Client: The target is a bacterial transcriptional regulator of the HxlR family, and the binder is a 70-residue minibinder. How does the starting design sit?
Target sequence: MEKYRSRCAINLAVEVFGDKWSLIIIRDMMFGGKRHFRELLQSDEKISSNILTDRLNMLEREGVISKDSDPEHKQKIIYRLTQKGIDLLPIIIQAVIWSFKYMPFDPEVNRHAKMIVEGGPEVLETVMQQLRKEHLKN
Starting design: SVSAFGFSSDSHDKLITLQFQLVFAEALEKTLKRILERDNTSDERRERIENLIEELEEEIEELEEEIEAA

Co-folded model of the target and the binder:
């Protein structure tokens, strides 16, 4: 296989976000408002700078995020989700549902995730639209 | 402190994080209220939505107080 190990749809998804860090980065961009390398480095899961660099490069190559110069700080890179990246939110919510069933989650830490799960498809779409407004140009 | 999806708000930019969280919570509340305005919302779903709105209104009040104090 030239770029991917196989063309199985499950494998294609795993190659993009099946590691320990990619969905954490995306979570922090979606819900933490993080746009800069230094902000993303301060995750609760304590990602190293080498891993963060590698994952941001991969996510950009895959078209999940974009990078640009920050219009307010031209020496800094700003990272944004693309539409492809924003489309990961429904997948993240399904992972949350799985974790609510099987994992020792902290209810205080997961208040907004619970609201999206219980609010159903219309609430999910509201969050998707808010992310488009915040991340996409135009 | 309010957290979404396990995100900590201890960053250097607490005010920016709080304001982002307020915009998010307000957008959720508007959508939940629109769902309640529909004639076709079941009694069970209506009760769940009303409970979520109560939680959001408490969160919004807390966020507004924290932003004011910042």
């Amino acid at each position: 296989m030239e770029k991917y190990r196989s063309r199985c749809a499950i494998n294609l998804a795993v190659e993009v976000f099946g590691d320990k860090w990619s969905l954490i980065i995306i979570r922090d961009m979606m819900f933490g408002g993080k746009r800069h390398f230094r902000e993303l480095l301060q995750s609760d899961e304590k990602i190293s700078s080498n891993i963060l660099t590698d994952r941001l490069n991969m996510l950009e190559r895959e078209g999940v995020i974009s990078k640009d110069s920050d219009p307010e700080h031209k020496q800094k890179i700003i990272y944004r989700l693309t539409q492809k990246g924003i489309d990961l939110l429904p997948i993240i919510i399904q992972a949350v549902i799985w974790s609510f069933k099987y994992m020792p989650f902290d209810p205080e830490v997961n208040r907004h995730a619970k609201m999206i799960v219980e609010g159903g498809p219309e609430v999910l779409e509201t969050v998707m639209q808010q992310l488009r407004k915040e991340h996409l140009k135009n | 402190s309010v957290s979404a999806f396990g995100f900590s708000s201890d960053s250097h930019d607490k005010l920016i994080t709080l304001q982002f969280q307020l915009v998010f919570a307000e957008a959720l509340e508007k959508t939940l209220k629109r769902i309640l305005e529909r004639d076709n919302t079941s009694d069970e779903r209506r009760e769940r939505i009303e409970n979520l709105i109560e939680e959001l209104e408490e969160e919004i009040e807390e966020l507004e107080e924290e932003i004011e104090a910042a």

Consultant: All structures and binding outcomes discussed here come from a structure prediction model, not from experiments. The binder has a loop followed by two helices. In the loop, F5 packs on target F31 and I116. Helix 1 supplies most of the contacts: F20 lies against target G32, G33 and E134, F24 against F31, H112 and V127, and T31 against E122, V123 and T126. Binder R38 forms a salt bridge with target E122. On helix 2, L52 and L56 cover target M115, while E59 hydrogen-bonds to H112.

Client: The first variant carries F5->I in the loop and I35->Y on helix 1. What happens?

Consultant: Computed binding goes down, so the parent sequence stays. F5 had packed on target F31 and I116, and I35 on target E122. The model settles on no credible placement for this variant, so there are no new contacts to read. Isoleucine lacks the aromatic ring of F5, which may matter, but the two substitutions can't be separated.

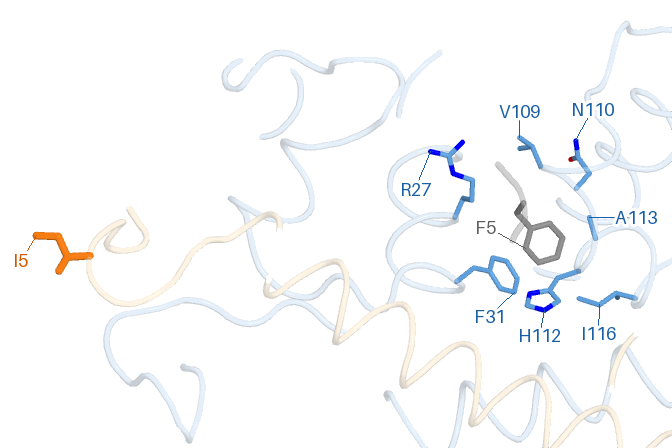
Binder F5->I, old side chain gray and new one orange, laid onto the earlier pose near target F31, H112 and I116 in blue. Only one of the repeated predictions is pictured each time, with dashes for its possible hydrogen bonds; the text counts only contacts that most of the models share.

Client: Next come F5->M, with R45->Y and E55->Y on helix 2. How does this variant do?

Consultant: Computed binding holds about level, and the parent sequence is kept. M5 loses F5's steady contacts, and E59 no longer packs on target H112. In return, Y55 gains a hydrogen bond to target R111 and packs on R111 and M115. Y45 keeps the bond R45 made to the backbone of target G119. The binder also shifts, so gains and losses may simply offset.

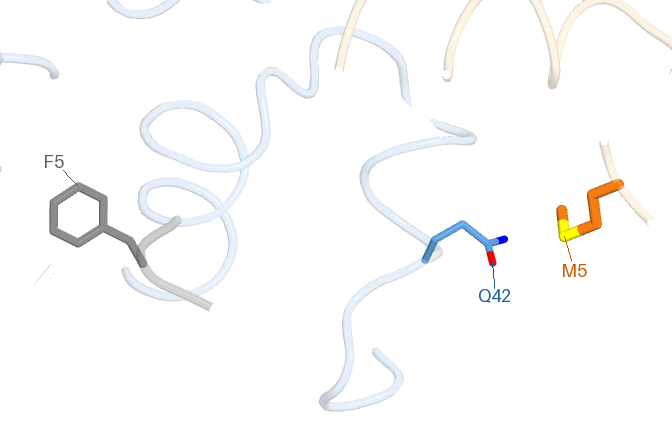
Binder F5->M, with the old binder laid onto the new pose, near target Q42.

Client: What about F20->H, F24->M and L32->F, all on helix 1?

Consultant: Computed binding goes up, and this variant becomes the parent sequence. H20 packs on target G33 and R35 and hydrogen-bonds to R35, which F20's nonpolar ring could not do. M24 trades F24's contacts with F31 and H112 for Q130 and L131, keeping V127. F32 reaches target M115 and G119 as well as V123, where L32 met only V123. Larger nonpolar cover at 32 plausibly helps, but the pose shifts and no single substitution earns the credit.

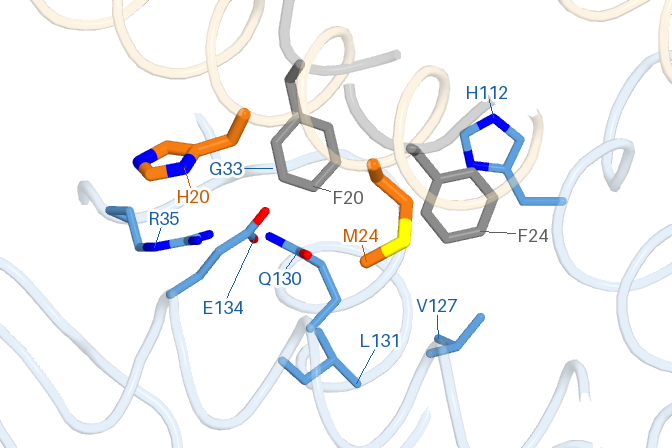
Binder F20->H and F24->M beside target R35, H112, V127, Q130, L131 and E134.

Client: The following variant has A27->S and R38->W on helix 1. Does it hold up?

Consultant: No, computed binding goes down sharply, and both substitutions are dropped. A27 had packed on target Q130, and R38 had paired with target E122. No trustworthy pose emerges to show what replaces them. Tryptophan is uncharged and can't keep the salt bridge with the acidic E122, which is a likely part of the loss, though A27->S is not tested separately.

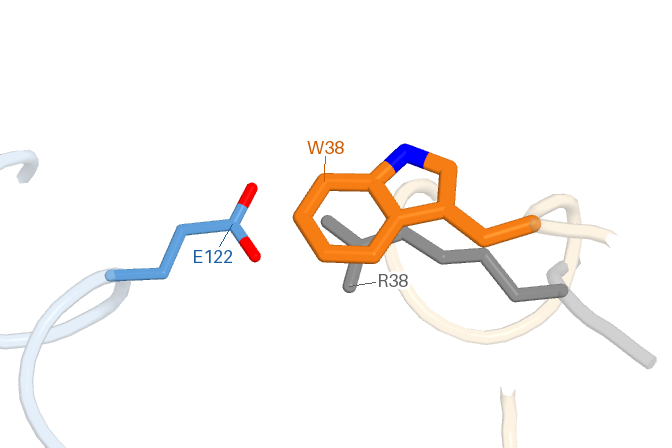
Binder R38->W at target E122.

Client: Then S3->Y in the loop and E59->K on helix 2?

Consultant: Computed binding goes down, and the parent sequence stands. Residue 3 has no steady target contact before or after. K59 still packs on target H112 but loses the hydrogen bond E59 made there. Contacts from D13 to target H36 and E39, and from L28 to H112, also disappear. The lost hydrogen bond may contribute, since lysine reverses the charge at 59.

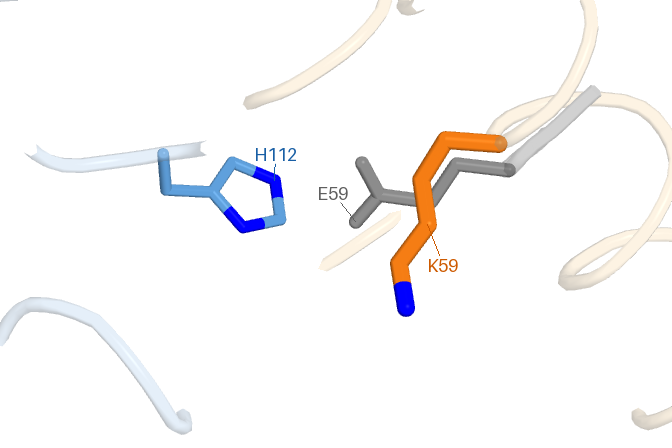
Binder E59->K at target H112.

Client: How about M24->P and R34->K, both on helix 1?

Consultant: Computed binding falls by a large margin, so neither is kept. M24 had covered target V127, Q130 and L131, and R34 had formed a salt bridge with E122. The model gives no reliable pose. Proline disrupts helices, and position 24 lies within one, so it is the likelier culprit; lysine at least preserves the positive charge at 34.

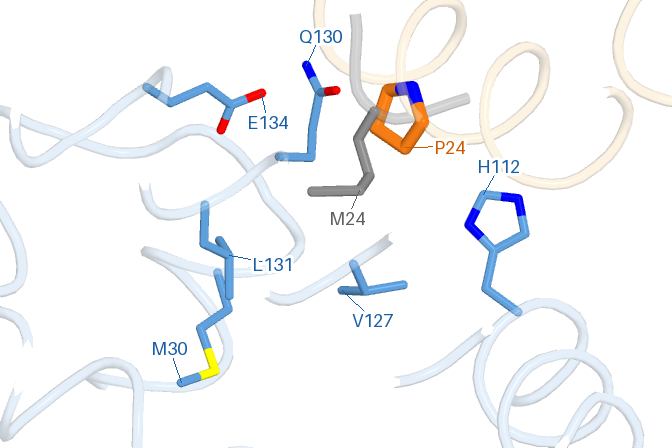
Binder M24->P near target H112, V127, Q130 and L131.

Client: The next variant pairs I35->D on helix 1 with L56->F on helix 2. Better or worse?

Consultant: Worse: computed binding goes down, and the parent sequence remains. D35 loses I35's packing on target E122, while F56 still packs on M115, as L56 did. The pose moves, and D13 exchanges a salt bridge with target K76 for one with target R38. An acidic side chain is a poor match for the acidic E122, which may explain some of the drop.

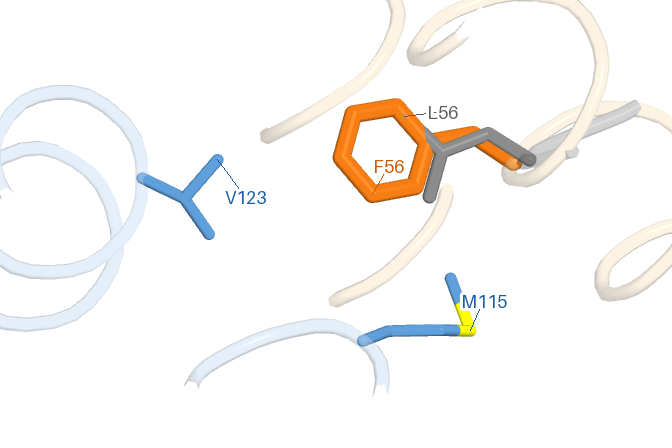
Binder L56->F, with the old binder laid onto the new pose, near target M115 and V123.

Client: And I16->Q with L28->M, again on helix 1?

Consultant: Computed binding goes up, and the variant takes over as the parent sequence. Residue 16 only grazes target H36 either way. The visible change is at 28: L28 packed on target H112 alone, whereas M28 also reaches M115, V123 and V127. Methionine's longer nonpolar side chain plausibly suits that patch, although the two substitutions arrive together.

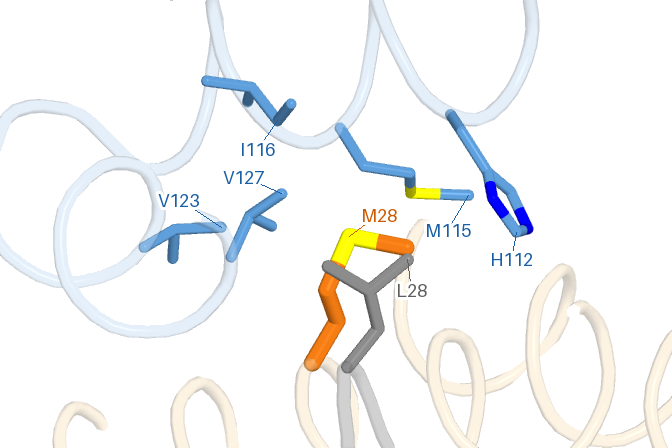
Binder L28->M among target H112, M115, V123 and V127.

Client: Now V23->F, M24->I and F32->E, three changes along helix 1?

Consultant: Computed binding drops heavily, and all three are set aside. V23 had only brushed target Q130 and E134, but M24 covered H112, V127, Q130 and L131, and F32 covered M115, G119 and V123. The new pose is too uncertain to read. Placing a charged glutamate where F32 met nonpolar M115 and V123 is a plausible cause, but not an isolated one.

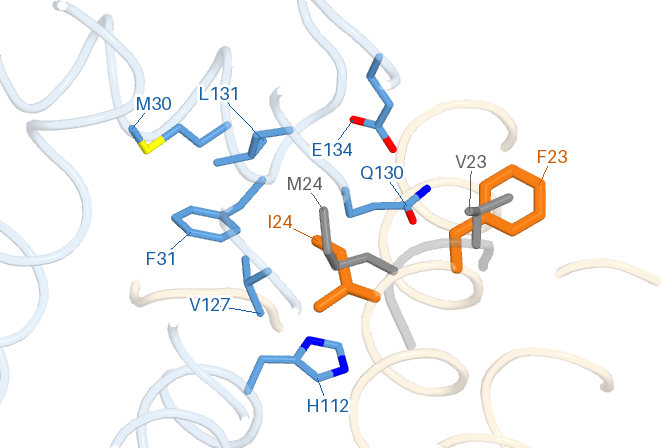
Binder V23->F and M24->I near target V127, Q130, L131 and E134.

Client: What does M28->F do by itself?

Consultant: It sends computed binding sharply down, so M28 stays. The contacts alone don't explain this: F28 keeps target H112, M115, V123 and V127 and even adds I116. Nearby, T17 loses its packing on target G32, M24 its packing on H112, and E55 its packing on M115. The rigid aromatic ring may fit less well than flexible methionine, at its neighbors' expense.

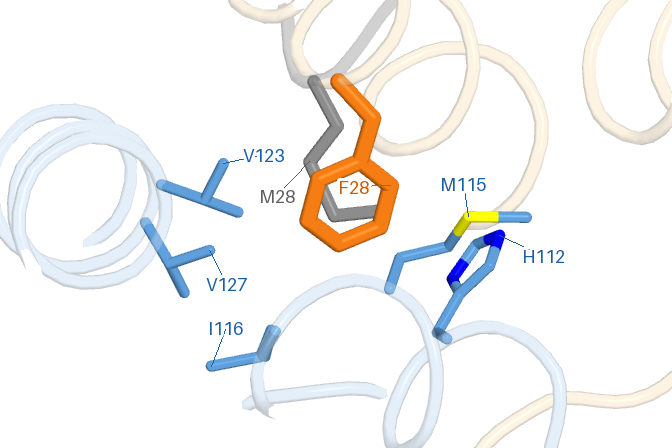
Binder M28->F among target H112, M115, I116, V123 and V127.

Client: On helix 2, what about L52->F and L56->H?

Consultant: Computed binding goes down by a wide margin, and both leucines are retained. F52 still packs on target M115 and E118, and H56 still packs on M115. Helix 1 rearranges: T17 swaps its contacts with target G32 for a hydrogen bond to E39. None of this clearly accounts for so large a fall.

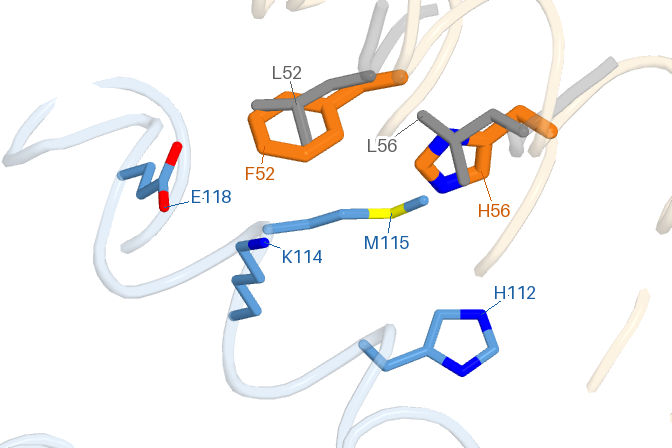
Binder L52->F and L56->H near target H112, M115 and E118.

Client: The next variant has M24->E and T31->S on helix 1. Where does it land?

Consultant: Far below the parent sequence, which is unchanged; computed binding goes down steeply. E24 packs on target F31 and H112 and hydrogen-bonds to H112, but abandons V127, Q130 and L131. S31 keeps the hydrogen bond and packing at T126 while losing E122 and V123. A charged side chain suits nonpolar V127 and L131 poorly, a likely factor, though the whole binder also shifts.

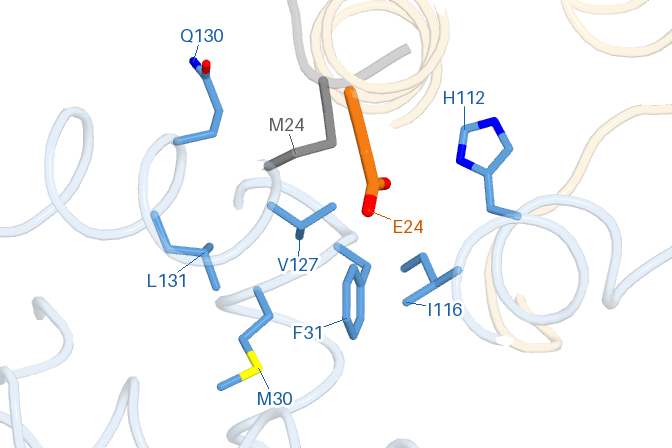
Binder M24->E near target F31, H112, V127, Q130 and L131.

Client: Does V23->L, T31->K and E55->Y fare any differently?

Consultant: Not for the better: computed binding falls a long way, and the parent sequence holds. L23 touches target Q130 and E134 as lightly as V23 did. K31 keeps its packing on E122, V123 and T126 but loses the hydrogen bond to T126. Y55 gives up a salt bridge with target K114 for a hydrogen bond to R111. Losing that charge pairing may hurt, but three changes are mixed here.

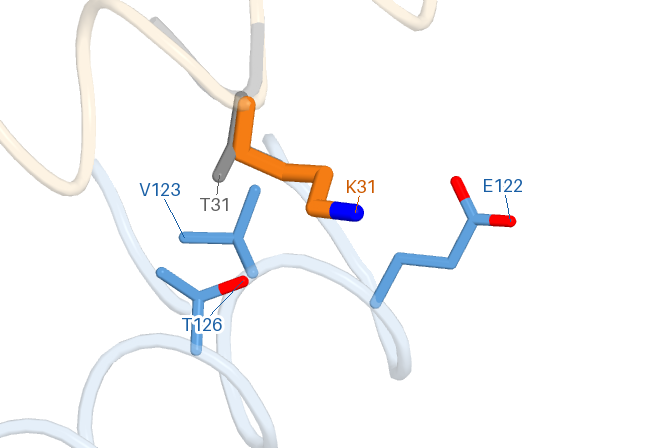
Binder T31->K at target E122, V123 and T126.

Client: And T31->G alone?

Consultant: Computed binding goes up, and G31 joins the parent sequence. On paper it looks like a loss, because T31's packing on target E122 and V123 and its hydrogen bond to T126 shrink to light touches. Elsewhere, the backbone of A27 now hydrogen-bonds to T126, M24 packs on F31, and M28 on I116. Removing bulk at 31 may let its neighbors settle better.

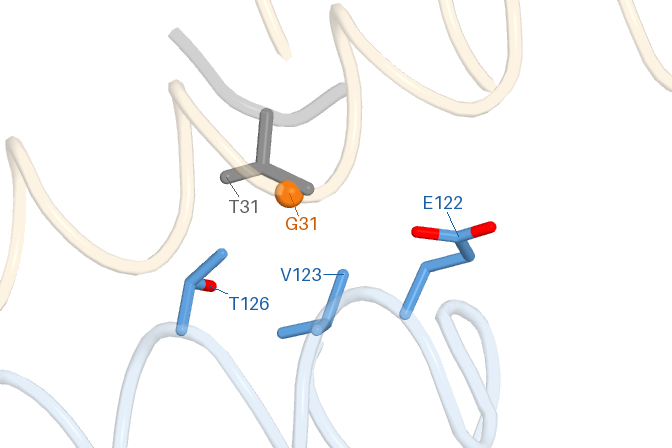
Binder T31->G at target E122, V123 and T126.

Client: With G31 in place, what happens with M28->F and E59->Q?

Consultant: Computed binding goes down, so neither change is carried forward. F28 again gains contacts, adding target M115 and V127 to H112, I116 and V123. Q59 loses everything E59 held: a salt bridge with target R111 and a hydrogen bond to H112. Glutamine has no charge to pair with R111, a reasonable part of the explanation.

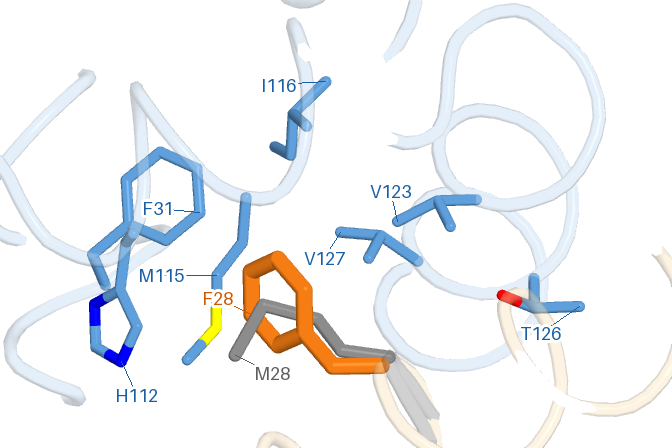
Binder M28->F near target H112, M115, I116, V123 and V127.

Client: Then Q21->H and V23->G on helix 1?

Consultant: Computed binding goes up, and the variant becomes the parent sequence. Q21 had no steady target contact, whereas H21 packs on target G32. G23 merely grazes Q130, where V23 packed. Around them, D13 gains a salt bridge with target K76, H20 packs on E134, and F32 on E118. Less bulk at 23 may help its neighbors approach, but the pair is not separated.

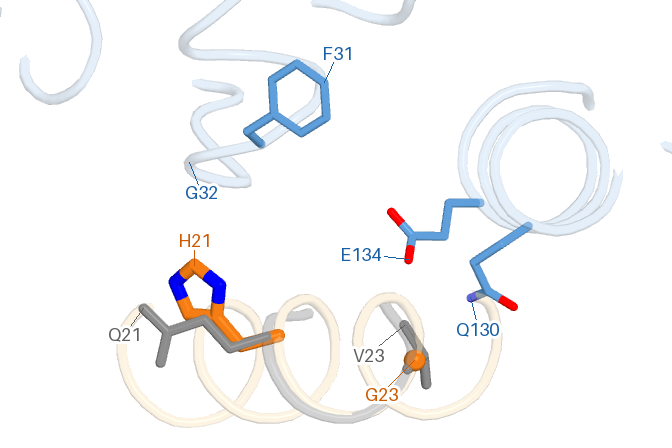
Binder Q21->H and V23->G near target G32, Q130 and E134.

Client: What about D13->E and T17->E, near the start of helix 1?

Consultant: Computed binding stays about where it was, and the parent sequence is kept. E13 retains the salt bridges with target R38 and K76, as well as the unfavorable closeness to acidic E39. E17 still grazes G32 but no longer touches E39. Keeping the same charge at 13 plausibly explains the small effect.

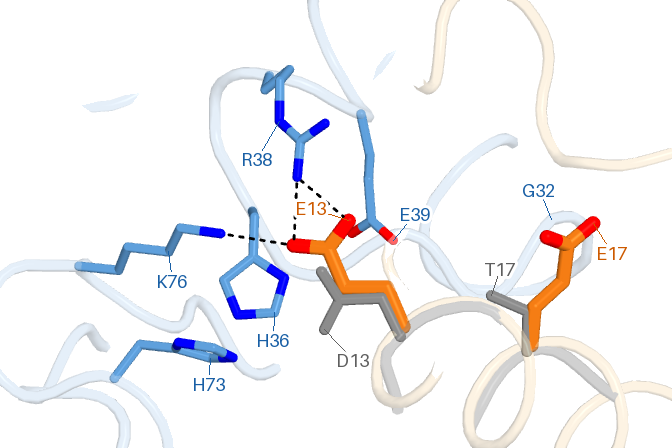
Binder D13->E and T17->E near target G32, R38, E39 and K76.

Client: And H12->Y with T17->E?

Consultant: Computed binding is again roughly unchanged, and the parent sequence stays. Y12 loses H12's packing on target E72, E17 has no steady contact, and D13 drops its salt bridge with K76. These contacts probably add little to the prediction.

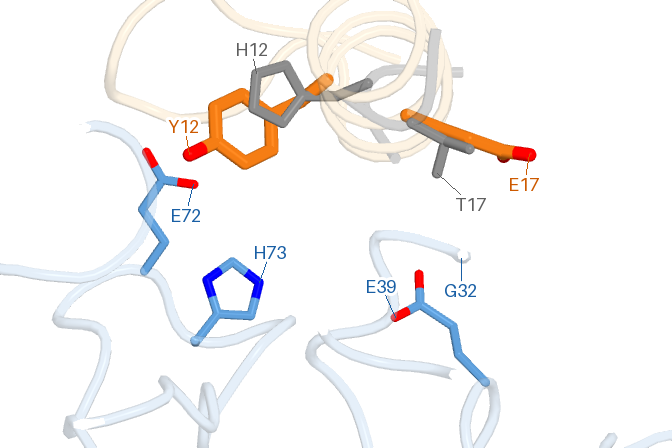
Binder H12->Y and T17->E near target G32, E39, E72 and H73.

Client: Which sequence finishes best, and how does it compare with the start?

Consultant: It is the variant that brought in H21 and G23, and its computed binding is far above the starting design's. It carries eight substitutions: I16->Q, F20->H, Q21->H, V23->G, F24->M, L28->M, T31->G and L32->F.
Final design: SVSAFGFSSDSHDKLQTLQHHLGMAEAMEKGFKRILERDNTSDERRERIENLIEELEEEIEELEEEIEAA

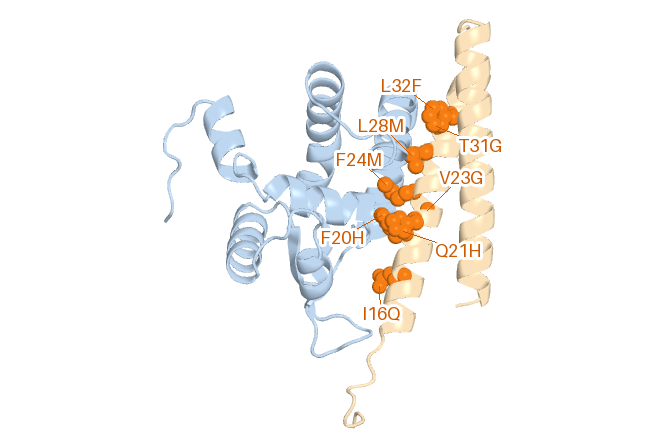
The whole final complex, target pale blue and binder pale orange, with side chains that differ from the start as orange spheres.

Client: So what does this target want from a binder?

Consultant: The predictions favor a helix 1 with flexible or broad nonpolar side chains at its center. M24 covers target F31, V127, Q130 and L131; M28 covers H112, M115, I116 and V123; F32 covers M115 and V123. Phenylalanine at 28 is best avoided, since it loses even when tested alone. Proline or glutamate at 24 and glutamate at 32 appear only in losing combinations.

Small residues also have a place. Glycine at 31 is favored on its own evidence, while glycine at 23 is supported only alongside H21. Near the target's G32 to R35 stretch, histidine at 20 looks useful, again as part of a group.

Charges should complement the target. Keep R38 facing E122, an acid at 13 near target R38 and K76, and E59 facing R111 and H112. I35 is worth keeping beside E122, as both replacements sit in losing pairs. On helix 2, L52 and L56 are the safer choices over M115, though their contacts don't show why. Positions 12 and 17 look tolerant. The broader warning is that more contacts don't guarantee better predicted binding: F28 gains them and loses, while G31 gives them up and wins.